# Substitutions in an antibody Fv against a Streptomyces acyl carrier protein

Target, acyl carrier protein from Streptomyces: MTTATNAERRTQIKGIICDILEIEPSDMTGTSRFKEDHEADSMGAIEILSTLERTYGIDLDQSVLPRLVHLDAVVAVVDQAVADK

Starting Fv, with heavy (H:) and light (L:) chains each numbered sequentially: VH: QVQLKESGPGLVAPSQSLSITCTVSGFSLTNYAVHWVRQPPGKGLEWLGVIWKRGSTSYNSALMSRLSINRDNSKSQVFLKLNSLQTDDTAIYYCARDKPKGPHRFDYWGQGTLVTVSA VL: DIQMTQSPASLSASVGETVTITCRASENIYNDLAWYQHKQGKSPQLLVYNANNLAEGVPSRFSGSGSGTQFSLKINSLQPEDFGSYYCQHIYDRPLTFGGGTKLEIK

A model of the two together, with the target as the first chain:
């Protein structure tokens, strides 16, 4: 398990999200919205949550799902969860 | 061309473990999620869990203490394991493919396999 | 867990009639709802996804509507092959709960 800087973690998270949602990385910004801008649905957010839990060894309460609306929001959720471990 | 087929034990005793294999063809498990759903006799459908294309899993919280889903991508197989069986685990068990892009939906289902839990 | 309340639990109708099946979610699920047809001895088949999109190959006599917590499946001009069970399912949150089902029987 590698320790990553915040910038490295954000890059990893972006790669994971783009793979799950099948988005070209150059099309995703920190604030482009998964549902409205990239055709995602709620099941996409469920997969993202599950994958990030496994990748970073963290627990993410399902109540965070409505917050997983763009990259920056996901990064904030993961950063907080990593800090709380 | 896309096919899913469940294979299970038929009859299992209470307190034992259930193992069911979903064998898929016409697609790669690394590109699609596979869900498990069951239907007890005379009752409705119950979602059990999913293995996502990247290998992580999500489970129905009512069953997650007894349930695990794994896969072998090289054999095109997904495995369901359910421990500490009770008679109300009797059901037809289905696996279903989840379309990966756009609105998710269970577009292909296996034919189902009946598992009876009886002493 | 999000509960999906389907009504009616059973329904008798004649060929040629129009029927409506309803599904209520215990909380807002936006448009994250699917409808399935399940005939005895067969696997379930997708009818509607995203609340109102017909799945490929589904006859246009089927239609889905609704959003938020209230949803309907309407079947116009029932055909003999339409008798069976119908389930709604949300895909908003874990678990991906199905409704209790509606058995549609020939009168």
């Amino acid at each position: 398990m590698t320790t990553a800087t915040n910038a490295e973690r954000r890059t990893q998270i972006k790669g994971i999200i783009c793979d799950i949602l099948e988005i070209e990385p150059s099309d995703m910004t920190g604030t482009s919205r998964f549902k409205e801008d990239h055709e995602a649905d709620s099941m996409g957010a469920i997969e993202i949550l599950s994958t990030l839990e496994r990748t970073y060894g963290i627990d993410l309460d399902q109540s965070v799902l409505p917050r997983l609306v763009h990259l920056d929001a996901v990064v904030a959720v993961v950063d907080q969860a990593v800090a709380d471990k | 061309q896309v096919q899913l087929k469940e294979s299970g034990p038929g009859l299992v005793a209470p307190s034992q473990s259930l193992s069911i294999t979903c064998t898929v063809s016409g697609f790669s498990l690394t590109n699609y999620a596979v869900h498990w759903v069951r239907q007890p006799p005379g009752k409705g459908l119950e979602w059990l869990g999913v293995i996502w294309k990247r290998g992580s899993t999500s489970y129905n919280s009512a069953l997650m203490s007894r349930l695990s889903i794994n896969r072998d991508n090289s054999k095109s197989q997904v495995f369901l394991k359910l421990n500490s069986l009770q008679t109300d685990d009797t059901a037809i068990y289905y696996c279903a493919r989840d379309k990966p892009k756009g609105p998710h939906r269970f577009d292909y289902w296996g034919q189902g396999t009946l598992v009876t839990v009886s002493a | 867990d999000i509960q999906m309340t389907q009504s009616p639990a059973s329904l008798s109708a004649s060929v040629g009639e129009t029927v409506t099946i309803t599904c209520r979610a215990s909380e807002n699920i936006y448009n994250d709802l699917a409808w399935y047809q399940h005939k005895q001895g067969k696997s379930p088949q997708l009818l509607v996804y995203n609340a109102n999109n017909l799945a490929e190959g589904v006859p246009s006599r089927f239609s889905g509507s609704g959003s938020g917590t209230q949803f309907s499946l309407k079947i116009n001009s029932l055909q003999p092959e339409d008798f069976g069970s119908y389930y709604c399912q949300h895909i908003y949150d874990r678990p991906l709960t199905f409704g209790g089902g509606t058995k549609l029987e020939i009168k």

All structures and binding effects described here were computed, not measured.

## H:R54P and H:S56V

The first variant, H:R54P with H:S56V in CDR-H2, was predicted to bind better than the starting design. H:Arg54 had formed a salt bridge with the target's Asp19 and rested against Ile16 and Ile20 (unprefixed residues belong to the target). Proline only grazed Glu47 and Thr51. H:Val56 traded serine's hydrogen bonds to Ser50 and Thr51 for packing against both, and the H:Lys53 backbone gained a hydrogen bond to Glu47. The loop may have settled better against this helix. The variant became the incumbent.

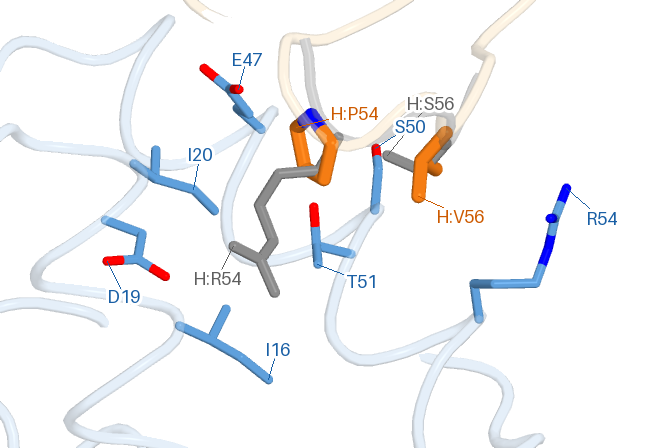
H:R54P and H:S56V near Asp19, Ile20, Glu47, Ser50 and Thr51, with old side chains gray, new ones orange and target residues blue. Dashes in these pictures mark polar contacts in a single prediction; the text follows the consensus of the predictions, so the two can differ.

## H:S58L and L:D93V

Combining H:S58L in CDR-H2 with L:D93V in CDR-L3 gave a predicted gain. Leucine gave up a hydrogen bond to Ser50 and only brushed that residue and Ile46. Valine kept the aspartate's contact with Gln62 and added Leu65, whose hydrocarbon side chain plausibly preferred a nonpolar neighbor. Both substitutions were carried forward.

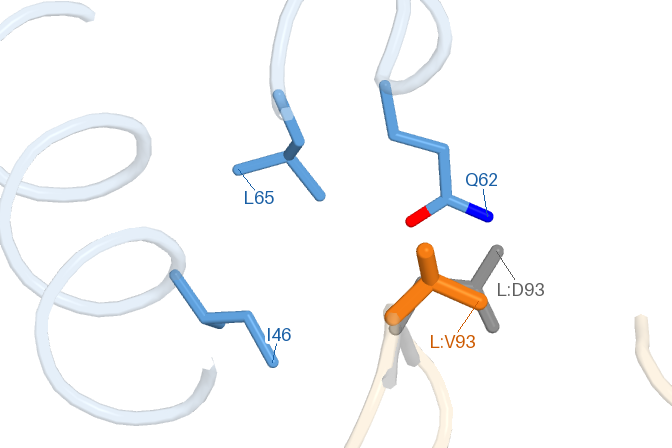
L:D93V beside target Ile46, Gln62 and Leu65.

## H:K53H and L:I91N

H:K53H in CDR-H2 and L:I91N in CDR-L3 were together expected to hurt binding severely. In the incumbent, H:Lys53 formed a salt bridge with Glu22 and L:Ile91 lay against Met43. The variant could not be placed reliably, so its contacts were unknown. Losing the charge, the hydrophobic contact or both could have been responsible.

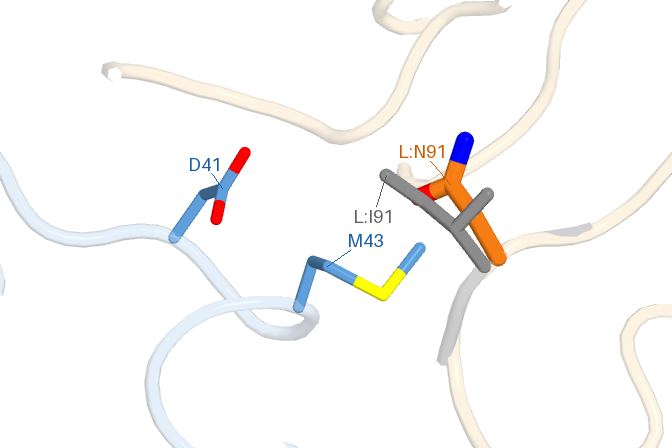
L:I91N overlaid on the earlier design's pose, near target Asp41 and Met43.

## H:P100H and L:I91L

With H:P100H in CDR-H3 and L:I91L, the Fv was predicted to bind worse. Histidine pressed against Ile20 and Glu22, which proline had scarcely reached, and hydrogen-bonded to the Ile20 backbone. Leucine preserved the Met43 contact. These contacts did not explain the loss, and the incumbent stayed.

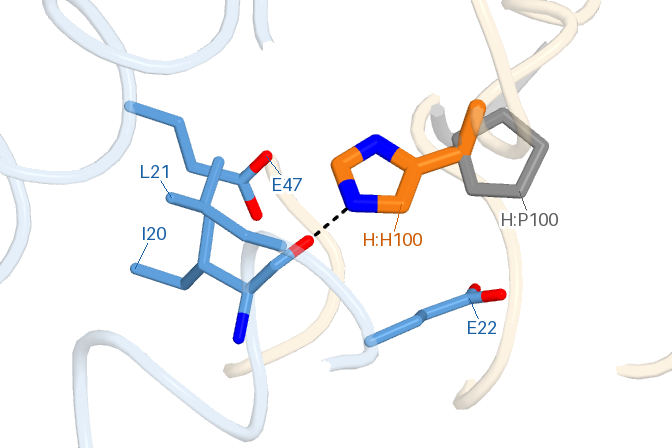
H:P100H among target Ile20, Leu21, Glu22 and Glu47.

## H:P54A

On its own, H:P54A was predicted to improve binding. Proline had only skimmed Glu47, and alanine made no lasting contact with the target. The benefit was therefore probably indirect, perhaps from freeing the CDR-H2 backbone of proline's ring. Alanine joined the incumbent.

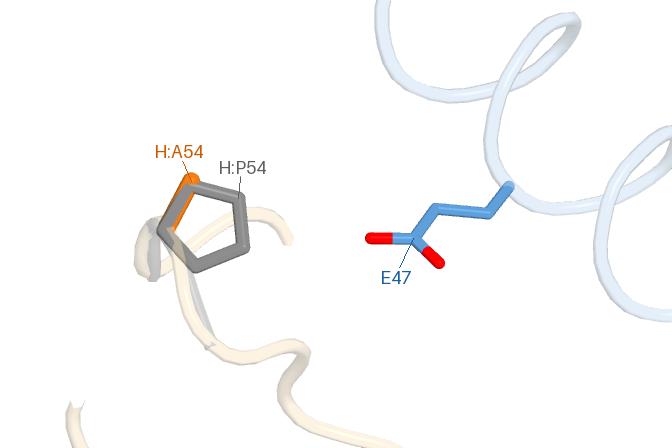
H:P54A with target Glu47.

## L:Y92F and L:R94N

The CDR-L3 pair L:Y92F and L:R94N was expected to help. Phenylalanine, like tyrosine, made only glancing contact with Ser42, Ile46 and Leu65. Asparagine kept the backbone hydrogen bond to Gln62 but shed arginine's salt bridge to Glu53, its hydrogen bond to Leu60 and its packing against Ile46 and Leu49. The contacts offered no clear reason for the gain, although immobilizing and desolvating an arginine can be costly. This variant became the incumbent.

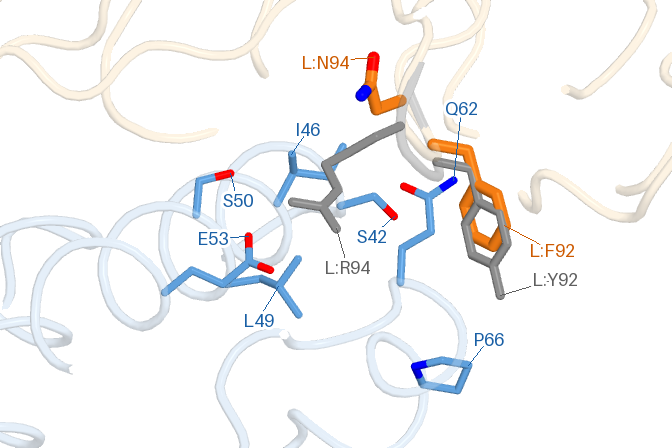
L:Y92F and L:R94N with target Ser42, Ile46, Leu49, Glu53 and Gln62.

## H:K101Y and L:I91N

Pairing H:K101Y in CDR-H3 with L:I91N produced a large predicted loss. Tyrosine still touched Glu22 but lacked lysine's complementary charge. Asparagine gained a hydrogen bond to Asp41 while setting a polar amide against Met43. Either mismatch might have outweighed the new bond, and neither substitution was kept.

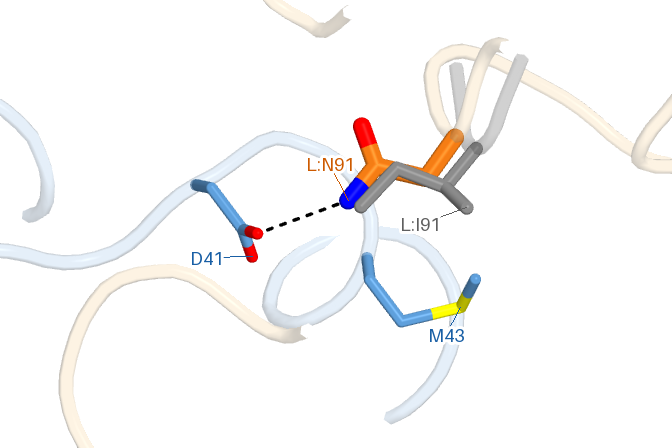
L:I91N next to target Asp41 and Met43.

## L:F92W and L:V93W

Two adjacent tryptophans, L:F92W and L:V93W, were predicted to impair binding. They turned light contacts into firmer ones with Ser42 and Leu65, respectively, but L:Asn94 lost its backbone hydrogen bond to Gln62. The added bulk may have displaced CDR-L3. The incumbent was unchanged.

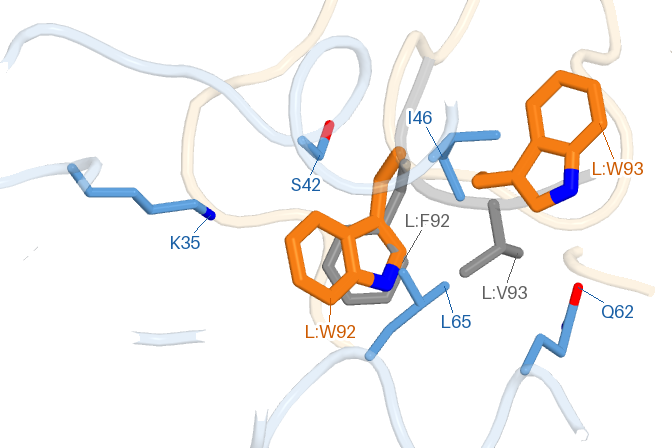
L:F92W and L:V93W near target Ser42, Gln62 and Leu65.

## H:P100R and H:P103E

The variant carrying H:P100R and H:P103E in CDR-H3 was predicted to bind worse and was dropped. Arginine exchanged proline's Glu22 contact for hydrogen bonds to the Ile20 and Leu21 backbones. Glutamate sat at the edge of acidic Glu39 and Asp41, and H:His104 lost its side-chain hydrogen bond and packing with Asp41. Charge repulsion was one plausible cause, and a loop loosened by losing two prolines was another.

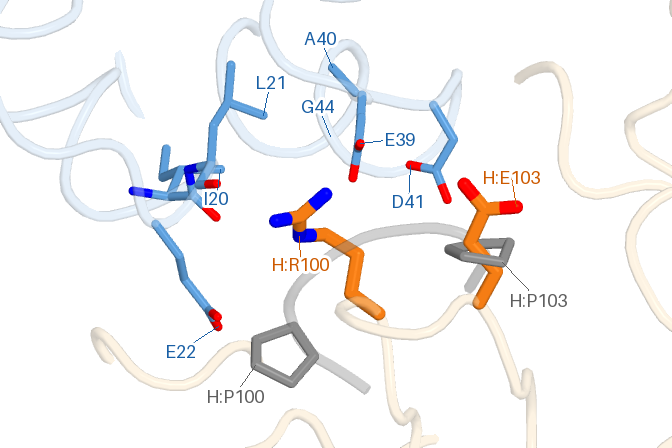
H:P100R and H:P103E with target Ile20, Leu21, Glu22, Glu39 and Asp41.

## L:L96E

The single CDR-L3 substitution L:L96E was expected to hurt greatly. Leucine had nestled against Met43, whereas the glutamate variant yielded no dependable model of the complex. The likely problem was the cost of burying a carboxylate beside a hydrophobic methionine. Leucine was retained.

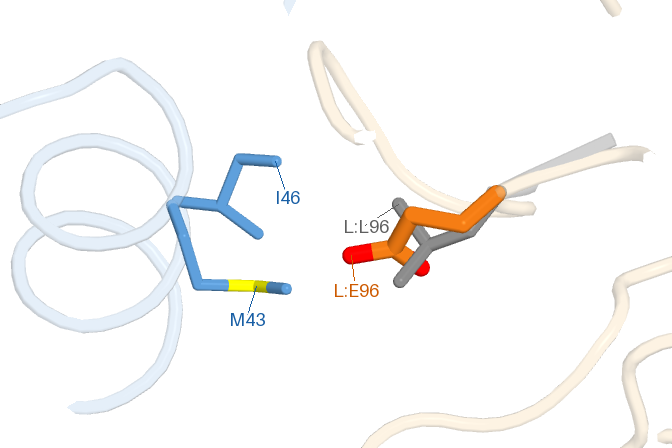
L:L96E superimposed on the earlier design's pose, with target Met43 and Ile46.

## H:K101L and L:F92W

Together, H:K101L and L:F92W were predicted to impair binding sharply. Leucine stayed against Glu22 without lysine's charge, and tryptophan again leaned on Ser42. Poorer charge complementarity or crowding may have contributed, but the small contact changes did not account for so large a loss. The incumbent stood.

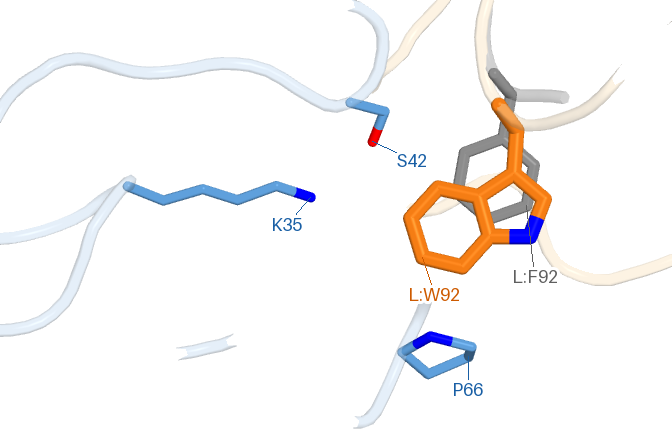
L:F92W with target Lys35, Ser42 and Pro66.

## H:L58I and H:G102Y

H:L58I with H:G102Y in CDR-H3 brought a predicted loss. Isoleucine brushed Ile46 and Ser50 as leucine had, and tyrosine, like glycine, hardly reached Asp41. Elsewhere, H:Gly55 lost its backbone hydrogen bond to target Arg54 and H:Lys101 no longer rested on Glu22, suggesting that both loops had shifted. Neither change was adopted.

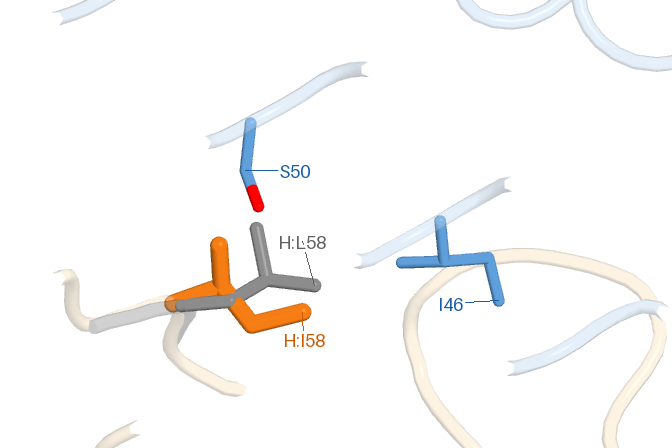
H:L58I beside target Ile46 and Ser50.

## H:W52H and H:G102K

The Fv with H:W52H in CDR-H2 and H:G102K was predicted to bind far worse, leaving the incumbent in place. H:Trp52 had spanned Ile46, Glu47 and Ser50, while H:Gly102 lay at the fringe of Glu39 and Asp41. The variant's placement was too uncertain to read. Histidine may have covered too little of the helix, or CDR-H3 may have needed glycine's backbone freedom.

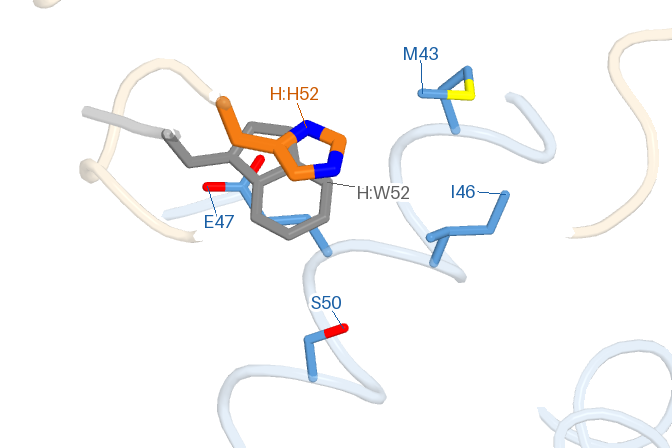
H:W52H laid onto the earlier design's pose, with target Met43, Ile46, Glu47 and Ser50.

## H:K101R and L:I91T

Introducing H:K101R and L:I91T led to a large predicted loss. Arginine added a salt bridge to the existing Glu22 contact, and threonine still met Met43 while gaining a backbone hydrogen bond to Ser42. Those additions did not explain the result, though a smaller, more polar partner for Met43 might have. The variant was set aside.

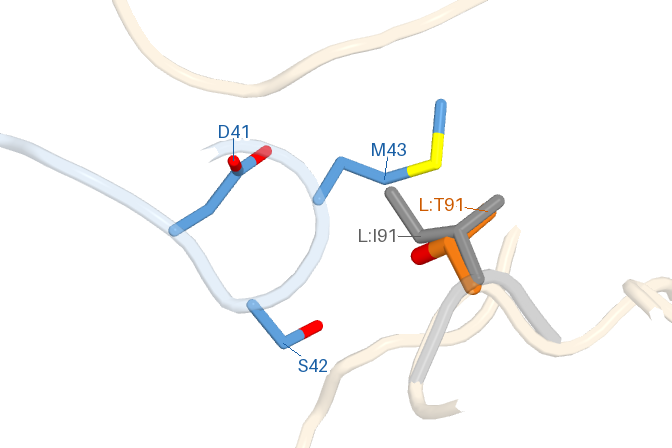
L:I91T near target Asp41, Ser42 and Met43.

## H:P100K and L:F92V

H:P100K with L:F92V left predicted binding about the same. Lysine took over proline's contact with Glu22 without forming a salt bridge, and valine sat more firmly against Ser42 than phenylalanine had. Either both were tolerated or their effects canceled. The incumbent was kept.

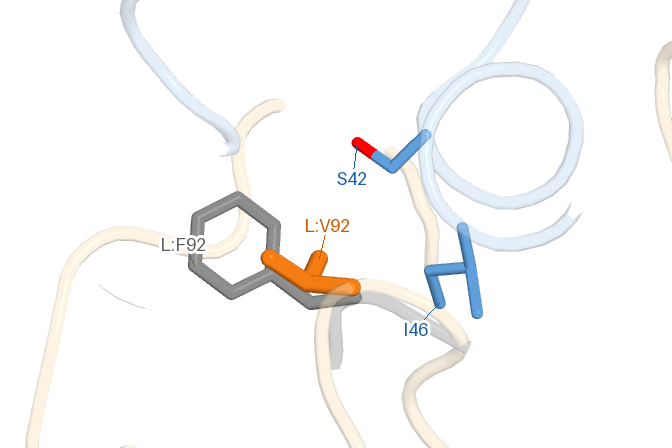
L:F92V with target Ser42 and Ile46.

## H:W52Y and H:G102Y

The combination of H:W52Y and H:G102Y was expected to hurt badly and was not carried forward. No reliable complex emerged to show whether tyrosine could replace tryptophan across Ile46, Glu47 and Ser50. H:G102Y had accompanied a milder loss when paired with H:L58I, which cast suspicion on removing the tryptophan without isolating it.

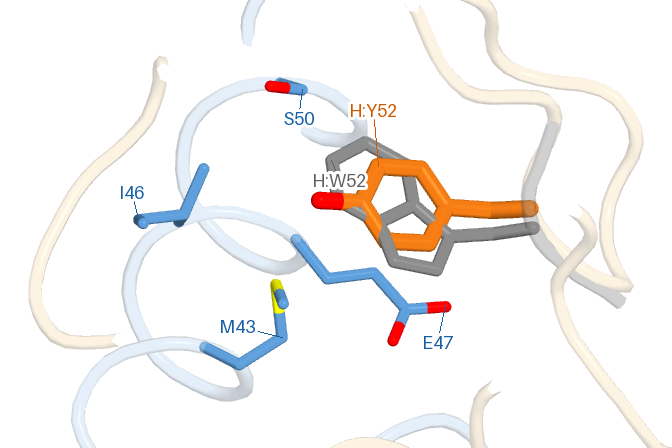
H:W52Y overlaid on the earlier design's pose, with target Met43, Ile46, Glu47 and Ser50.

## H:K101N and L:V93T

H:K101N and L:V93T were jointly predicted to impair binding. Where lysine had met Glu22, asparagine touched Leu21 and hydrogen-bonded to its backbone. Threonine replaced valine's faint contacts with a hydrogen bond to Gln62, while H:His104 lost its side-chain bond to Asp41. The new polar contacts apparently did not repay what was lost, and the incumbent remained.

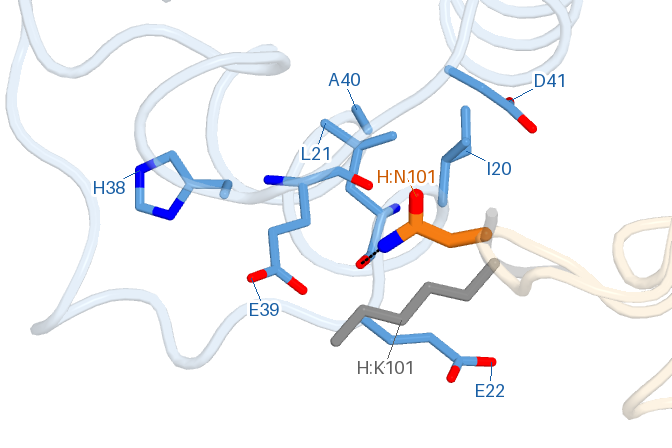
H:K101N among target Leu21, Glu22, Glu39 and Asp41.

## The final design and what the predictions favored

The best design carried H:R54A (by way of proline), H:S56V, H:S58L, L:Y92F, L:D93V and L:R94N. It was predicted to bind far better than the start, with a confidently modeled interface.

Final sequence: VH: QVQLKESGPGLVAPSQSLSITCTVSGFSLTNYAVHWVRQPPGKGLEWLGVIWKAGVTLYNSALMSRLSINRDNSKSQVFLKLNSLQTDDTAIYYCARDKPKGPHRFDYWGQGTLVTVSA VL: DIQMTQSPASLSASVGETVTITCRASENIYNDLAWYQHKQGKSPQLLVYNANNLAEGVPSRFSGSGSGTQFSLKINSLQPEDFGSYYCQHIFVNPLTFGGGTKLEIK

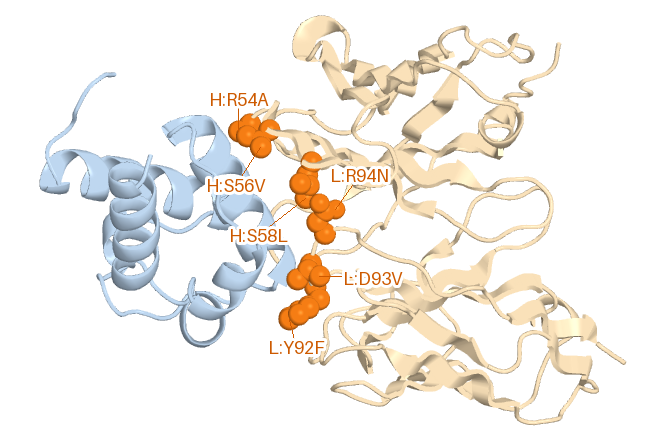
The whole final complex, with the target pale blue, the binder pale orange and side chains that differ from the start as orange spheres.

The predictions favored hydrophobic cover for the target helix running from Ser42 to Arg54. L:Ile91 and L:Leu96 supplied aliphatic partners for Met43, H:Trp52 laid a broad ring over Ile46, Glu47 and Ser50, and H:Val56 continued the packing toward Arg54. Of these, only L:Leu96 was tested alone, but every variant replacing L:Ile91 or H:Trp52 also lost ground.

The target's acidic loops were best matched by H:Lys53 and H:Lys101 at Glu22 and by the hydrogen-bonding H:His104 at Asp41. Backbone hydrogen bonds from H:Gly55 to target Arg54 and from L:Asn94 to Gln62 held the edges, and alanine was preferred to proline at H:54.

The predictions argued against polar or charged replacements for the aliphatic residues at Met43. On the evidence of paired substitutions, they also disfavored smaller rings at H:52, tryptophan at L:92, large side chains at H:102 and an added acid near Asp41. Extra hydrogen bonds and salt bridges were, by themselves, a poor guide to predicted binding.